Nanobody recognition of a helical site on a DUF2383 protein

A lone tyrosine, flanked by methionines and neighbored by a helix rich in glutamate, marked the site studied here on a DUF2383 domain-containing protein from Rhodobacterales. The binder was a nanobody. Nothing was measured: every structure was computed, and every verdict on binding was inferred from those predictions.

Target sequence: MSQRLNNLNTIVAVLKSGAEFYRKASRATGKTELESLFIEHAELREKVAVELSELIDEAGHEPAEASTVEQGRAHLTRIGTIFNDRDDTLVSGLEEHEDRTLAAFREAIQHRDNERDKPMLESYMQMFQHSHDKMRALKQAA

Starting nanobody sequence: QVQLVESGGGLVQAGGSLRLSCAASGSISSFLRMGWYRQAPGKQRELVAAIYPFDVTNYADSVKGRFTLSRDNAKNTVYLQMNSLKPEDTAVYYCNVFSRQSYWGQGTQVTVSS

This is the structural model for those sequences.
């Protein structure tokens, strides 16, 4: 599998784990407005993961599953809700996941093998930057 | 299935304007990406302009400041306003939307004469 496709698959893995994290957080929050927001953020990640997975599948390679490392981090965040404010803990963990998601996008965008993907990846990274800024704002207001 | 119908192409002199329209059979507010690609003879298809959630837009460098993408969710339609057209803008323009898969229009010819 080419480095281009490896870089796209790294993004797929973090998007799938991020979508799972947002969906679990939507069921864990006690606030309706956060539930709706988390579902919206999960749906965005799922749609982008589908598009990138199709590119990888069409190239004859297997799209990645959700990141097990990120699933583990999300699990630890949920345990942390027992000991700390639930919604603050969820928002902080989601923001940290989004930092790593943006990092995966930056890695692919800077790579020469992803030149053809760059306009698409930059647009998605800008979209996920809005997602991150929303979580940061919620964290600061808490 | 999503069906896309493009209109608004044609022949125009350099410096002129055209407005492309793409009407979709489904609600465009639910799409991840919608926009326009173009393909000139002998070249690969390239992104011209796309709009994403949160009104994030992306324009090819060659069209920035000249082309404007907009949408009308009530009409399920996306528009590309093309101003200050150049001969190098000559291509077949394709409407594209993505939801869970890509959908493409049949294409509309834009020809810019010098």
């Amino acid at each position: 599998m080419s480095q281009r496709l490896n870089n796209l698959n790294t993004i797929v893995a973090v998007l799938k784990s991020g979508a799972e994290f947002y969906r679990k957080a939507s069921r864990a929050t006690g606030k309706t407005e956060l539930e709706s927001l988390f579902i919206e953020h999960a749906e965005l990640r799922e749609k982008v993961a589908v598009e990138l997975s199709e590119l990888i599948d069409e190239a004859g390679h297997e799209p990645a599953e959700a990141s097990t490392v990120e699933q583990g981090r999300a699990h630890l965040t949920r345990i942390g809700t027992i000991f700390n404010d639930r919604d603050d803990t969820l928002v902080s963990g989601l923001e940290e996941h989004e930092d790593r998601t943006l990092a995966a996008f930056r890695e692919a965008i800077q790579h020469r093998d992803n030149e053809r993907d760059k306009p698409m990846l930059e647009s998605y990274m800008q979209m996920f930057q809005h997602s991150h800024d929303k979580m940061r704002a919620l964290k600061q207001a808490a | 299935q999503v069906q896309l119908v493009e209109s608004g192409g044609g022949l125009v002199q350099a410096g002129g304007s055209l407005r492309l329209s793409c009407a979709a059979s489904g609600s465009i507010s639910s799409f991840l990406r919608m926009g326009w690609y173009r393909q000139a003879p002998g070249k690969q298809r390239e992104l011209v302009a796309a709009i994403y959630p949160f009104d994030v837009t992306n324009y090819a460098d060659s069209v920035k400041g000249r082309f404007t993408l907009s949408r009308d969710n009530a009409k399920n339609t996306v528009y590309l306003q093309m101003n200050s057209l150049k001969p190098e803008d000559t291509a077949v323009y394709y409407c594209n939307v993505f939801s869970r898969q890509s959908y493409w229009g049949q294409g509309t010819q834009v020809t810019v004469s010098s």

Nanobody residues were numbered sequentially along the chain, not by an antibody convention. At the outset, the nanobody's CDR1 loop reached that tyrosine, the target's Y124, along with K47 and E51. CDR2 lay along the target helix running from P119 to H130, and CDR3 met the target's V50 and E51. A script chose the substitutions, and each variant was built on and compared with the incumbent, the best design up to that point.

The first variant carried P53D, replacing a CDR2 proline that rested against the target's M127. This substitution was predicted to disfavor binding strongly. No reliable pose emerged. Aspartate probably suited the nonpolar methionine poorly, and removing the proline ring may also have loosened the loop.

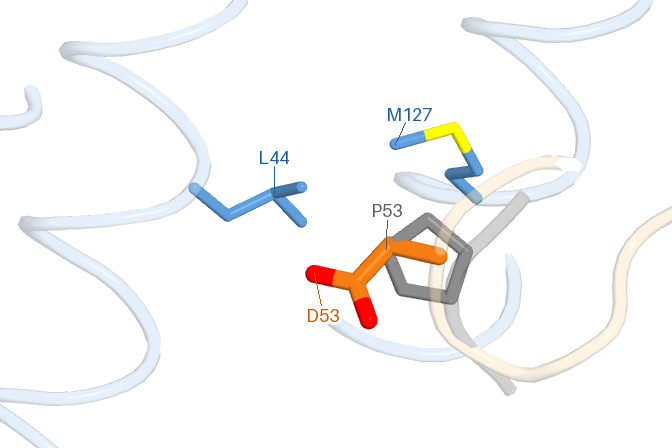
P53D near the target's L44 and M127, with the old side chain in gray, the new one in orange and target residues in blue. Here and below, any dashes link polar atoms that lie close in one sampled model; the discussion ignores those that don't recur across predictions.

L32Y and R100Y were tried together. In CDR1, L32 nestled among the target's K47, V48, Y124 and M127, while R100 in CDR3 only grazed V50 and E54. After the two substitutions, predicted affinity was lower. The complex could not be modelled with confidence. A tyrosine may have been too large for the leucine's niche, although the two effects could not be separated.

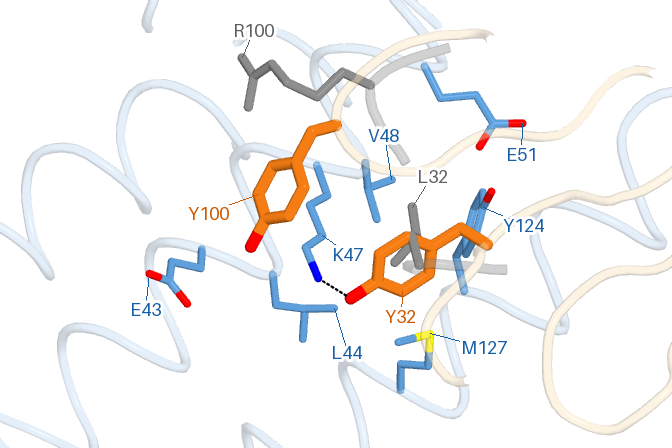
L32Y and R100Y, with target residues including E43, K47, V48, Y124 and M127.

Another variant combined Y52F, P53F and F98Y. The nanobody's Y52 lay against the target's S123 and Y124, P53 against M127, and F98 against V50 and E51. Against the incumbent, this variant lost heavily on predicted affinity. It found no convincing placement. Exchanging the compact proline for phenylalanine was the most drastic change, but moving a hydroxyl could also have mattered.

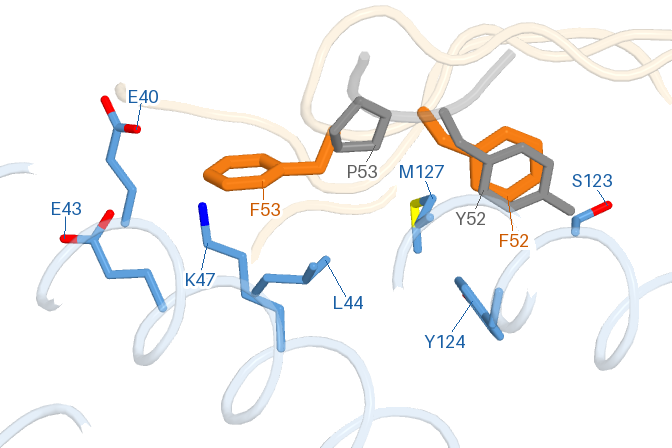
Y52F and P53F, with target residues including S123, Y124 and M127.

F54L replaced the CDR2 phenylalanine that leaned on the target's H130. In the prediction, it weighed heavily against binding. The nanobody had no dependable pose, suggesting that a branched aliphatic side chain could not stand in for a flat ring beside the histidine.

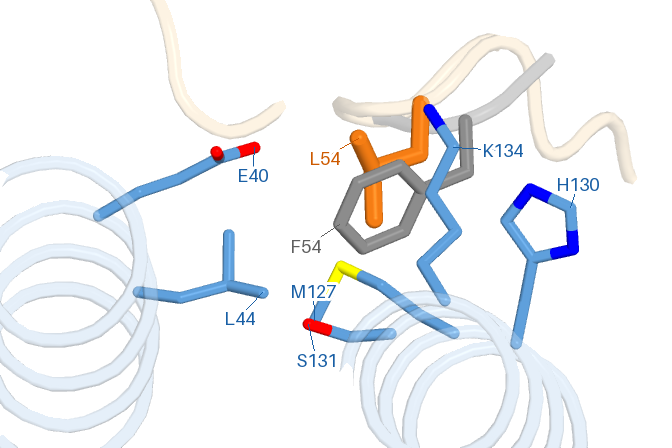
F54L, with target residues including M127, H130, S131 and K134.

F54Y added a hydroxyl to that same ring beside the target's H130. After this substitution, predicted affinity was much higher, and the variant became the incumbent. Y54 packed against Q126, M127 and H130 and formed a hydrogen bond to the histidine. Elsewhere, the nanobody's L32 gained a backbone hydrogen bond to Y124, R33 packed against E51, and Y52 reached M120. Its V56 left Q126, and N58 gave up hydrogen bonds to S123 and the backbone of P119. The benefit may therefore have come from a resettling of the interface as much as from the hydroxyl's own bond.

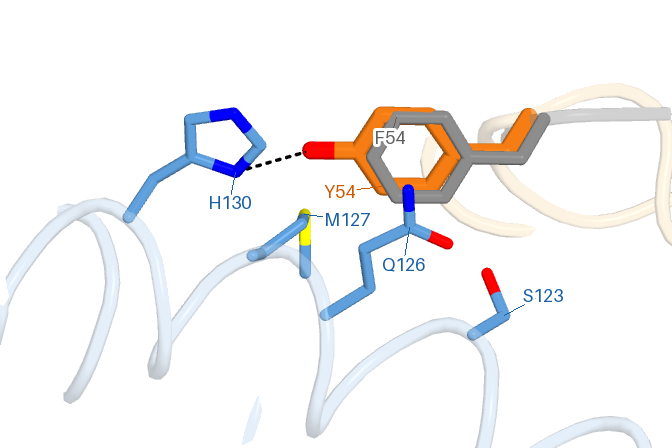
F54Y, with the target's S123, Q126, M127 and H130.

L32F and R33M altered adjacent CDR1 positions. L32 occupied its niche beside the target's Y124, and R33 formed a salt bridge with E51. This variant fell far behind the incumbent in predicted affinity. The nanobody adopted a different pose, in which F32 had no lasting contact and M33 lay against the target's E43, L44 and K47. Extra bulk at 32, lost charge at 33, or both could have displaced it.

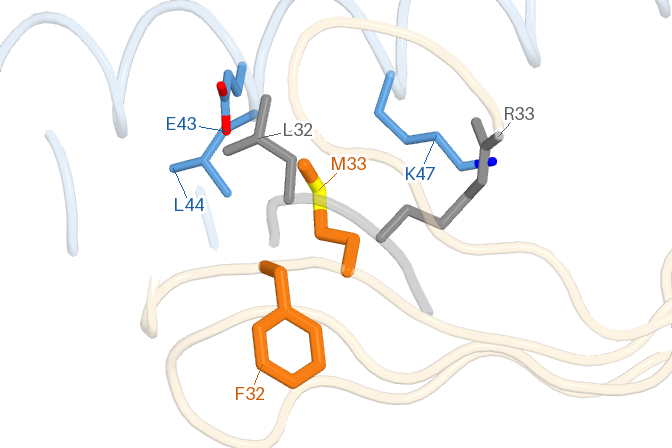
L32F and R33M, with the target's E43, L44 and K47.

L32D was paired with S102T, changing the leucine beside the target's V48, Y124 and M127 and a CDR3 serine that hydrogen-bonded to the target's E54. Together they were predicted to disfavor binding strongly. No trustworthy pose resulted. Threonine retained a hydroxyl, so the likelier cause was a carboxylate placed in largely nonpolar surroundings.

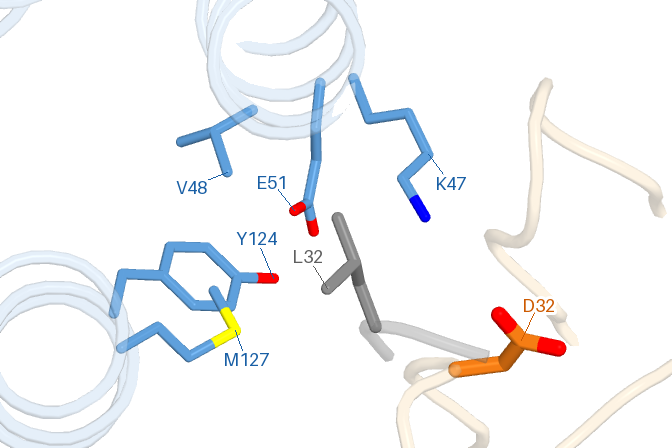
L32D, with the target's K47, V48, E51, Y124 and M127.

R33K on its own exchanged the nanobody arginine that paired with the target's E51. Afterward, predicted affinity was about the same, and the incumbent stayed. Lysine preserved both the packing and the salt bridge, which suggested that either long, positively charged side chain could serve.

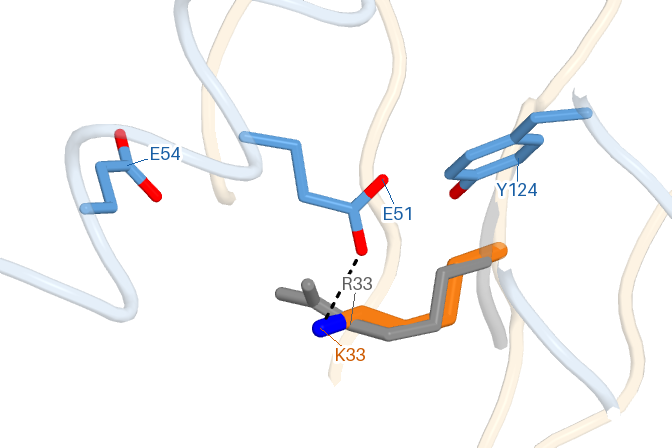
R33K, with the target's E51, E54 and Y124.

N58L and S99Y came next. In CDR2, N58 rested on the target's P119, while S99 in CDR3 scarcely reached K47. Against the incumbent, the variant lost by a wide margin on predicted affinity. L58 still touched P119, and Y99 made no persistent contact with the target. These small changes in contact did not explain so large a loss.

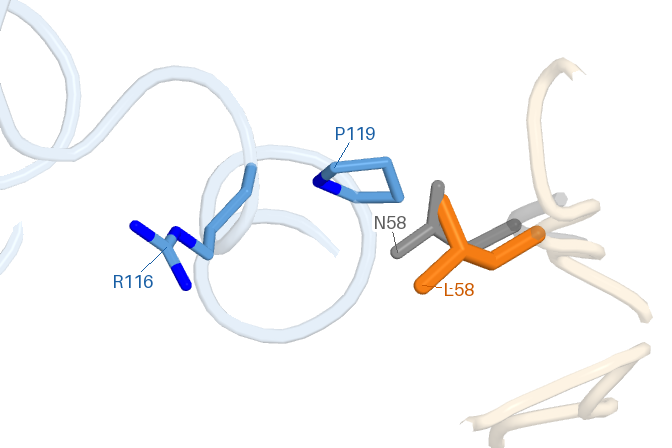
N58L, with the target's R116 and P119.

R33S put a short, neutral side chain in place of the arginine bridging to the target's E51. It was predicted to be strongly unfavorable for binding. The nanobody could no longer be placed reliably. Since lysine had been tolerated, serine most likely lacked the charge and reach needed to engage the glutamate.

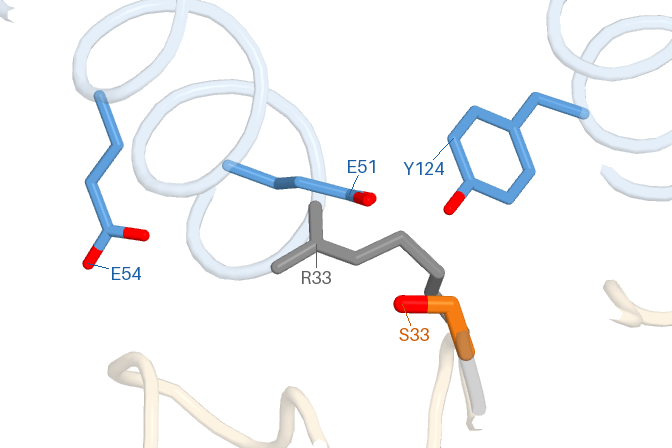
R33S, with the target's E51, E54 and Y124.

V56T was combined with S99I. The CDR2 valine touched the target's P119 and S123, and S99 made only glancing contact with K47. After these substitutions, predicted affinity was higher, and both passed into the new incumbent. T56 kept the P119 contact and I99 remained marginal, while the nanobody's P53 lost its packing on Y124 and R100 its packing on K47. The contacts offered no clear reason for the gain, and neither substitution could be credited alone.

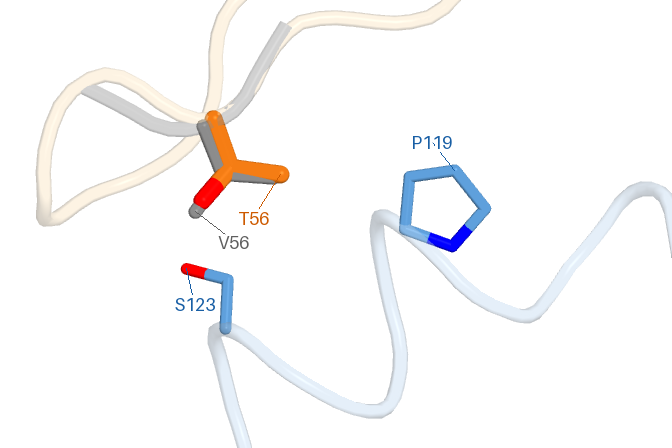
V56T, with the target's P119 and S123.

Y52W, R100N and S102D were introduced together. The nanobody's Y52 packed against the target's M120 and Y124, R100 by then formed a salt bridge with E43, and S102 hydrogen-bonded to E54. The variant trailed the incumbent badly in predicted affinity. It yielded no credible pose. Removing a positive charge and adding a negative one beside glutamates was plausibly costly, and tryptophan may have crowded the helix.

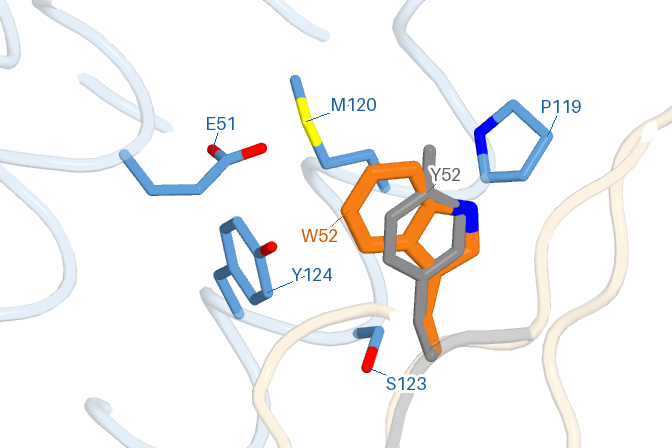
Y52W, with the target's E51, P119, M120, S123 and Y124.

A further variant joined R33K, Y54F and T57L. R33 paired with the target's E51, Y54 now packed against Q126 and M127 without its bond to H130, and T57 in CDR2 just brushed P119. The combination was predicted to favor binding, and all three were carried into the new incumbent. K33 held the salt bridge, F54 touched Q126, M127 and H130, and L57 stayed peripheral, while the nanobody's T56 gained contact with S123. The hydroxyl at 54 thus appeared dispensable in this background. R33K had earlier been neutral by itself, but the source of this gain was not isolated.

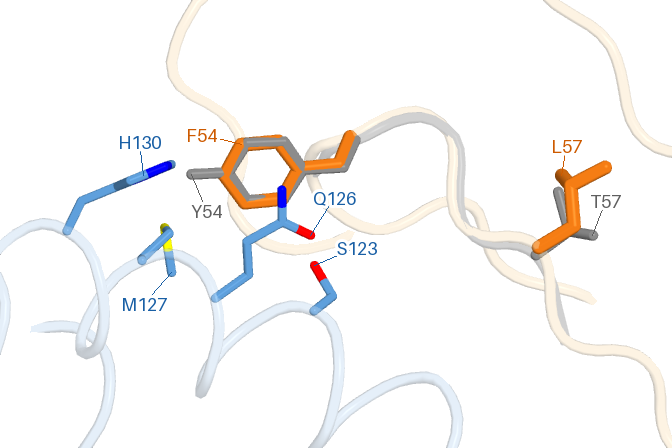
Y54F and T57L, with the target's S123, Q126, M127 and H130.

L32E and R100Y replaced the leucine seated among the target's K47, V48, Y124 and M127 and the arginine paired with E43. With both in place, predicted affinity was much lower. No pose could be assigned with confidence. The variant plausibly paid both for putting charge in the leucine's niche and for giving up a salt bridge.

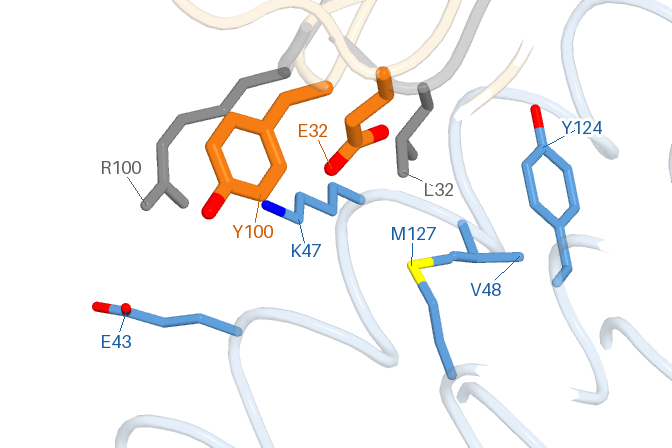
L32E and R100Y, with the target's E43, K47, V48, Y124 and M127.

F54L was then tried in the updated background, where the phenylalanine lay across the target's Q126, M127 and H130. Against the incumbent, it lost decisively on predicted affinity. The nanobody shifted to another pose, with L54 against the target's E40, H41, S131 and K134 and a backbone hydrogen bond to K134. As before, hydrophobicity without an aromatic ring seemed insufficient.

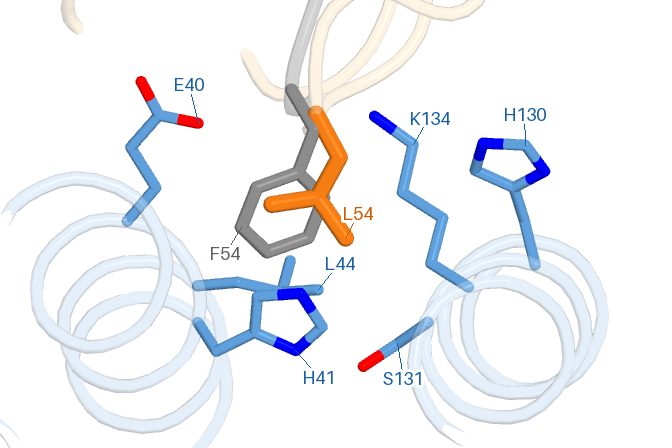
F54L, with the target's E40, H41, L44, H130, S131 and K134.

P53Y was paired with F98R. The nanobody's P53 packed against the target's Y124 and M127 and made a backbone hydrogen bond to S123, while F98 spread over K47, V50, E51 and E54. The pair was predicted to disfavor binding strongly. The modelling produced no reliable complex. Tyrosine may have distorted the CDR2 turn, and arginine, despite the nearby glutamates, may have been a poor substitute for a ring covering V50.

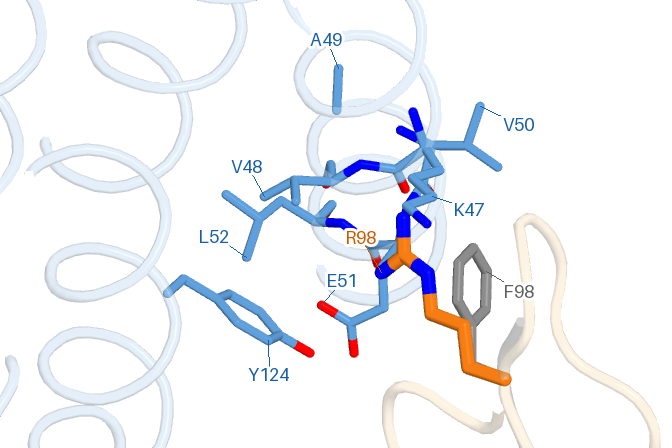
F98R, with target residues including K47, V50, E51 and Y124.

The best design overall was the incumbent carrying R33K, V56T, T57L and S99I, with position 54 back at phenylalanine. Its predicted binding was far better than that of the starting nanobody, and its interface was modelled with confidence.

Final nanobody sequence: QVQLVESGGGLVQAGGSLRLSCAASGSISSFLKMGWYRQAPGKQRELVAAIYPFDTLNYADSVKGRFTLSRDNAKNTVYLQMNSLKPEDTAVYYCNVFIRQSYWGQGTQVTVSS

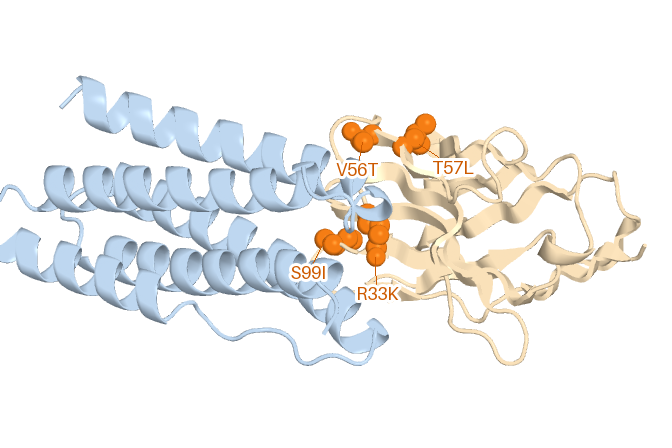
The whole final complex, with the target in pale blue, the nanobody in pale orange and side chains that differ from the start as orange spheres.

Against this target, the predictions favored a closely fitted, largely nonpolar center around the target's Y124 and M127, supplied by the nanobody's L32, Y52 and P53. They favored an aromatic ring at 54, phenylalanine or tyrosine according to background, against Q126, M127 and H130. Position 33 called for lysine or arginine to reach the target's E51. The best design also kept F98 over the target's V50 and paired R100 with E43, S102 with E54 and framework R45 with E58, while T56 and N58 lay by P119, though none of these was tested alone.

The clearest things to avoid, according to the predictions, were aspartate at 53, leucine at 54 and serine at 33. Aromatic or acidic residues at 32, larger rings at 52 or 53, and replacements for F98 or R100 also appeared only in losing variants, but always alongside other substitutions. The peripheral positions 56, 57 and 99 accepted change in winning combinations, although the variant with tyrosine at 99 and leucine at 58 fared poorly.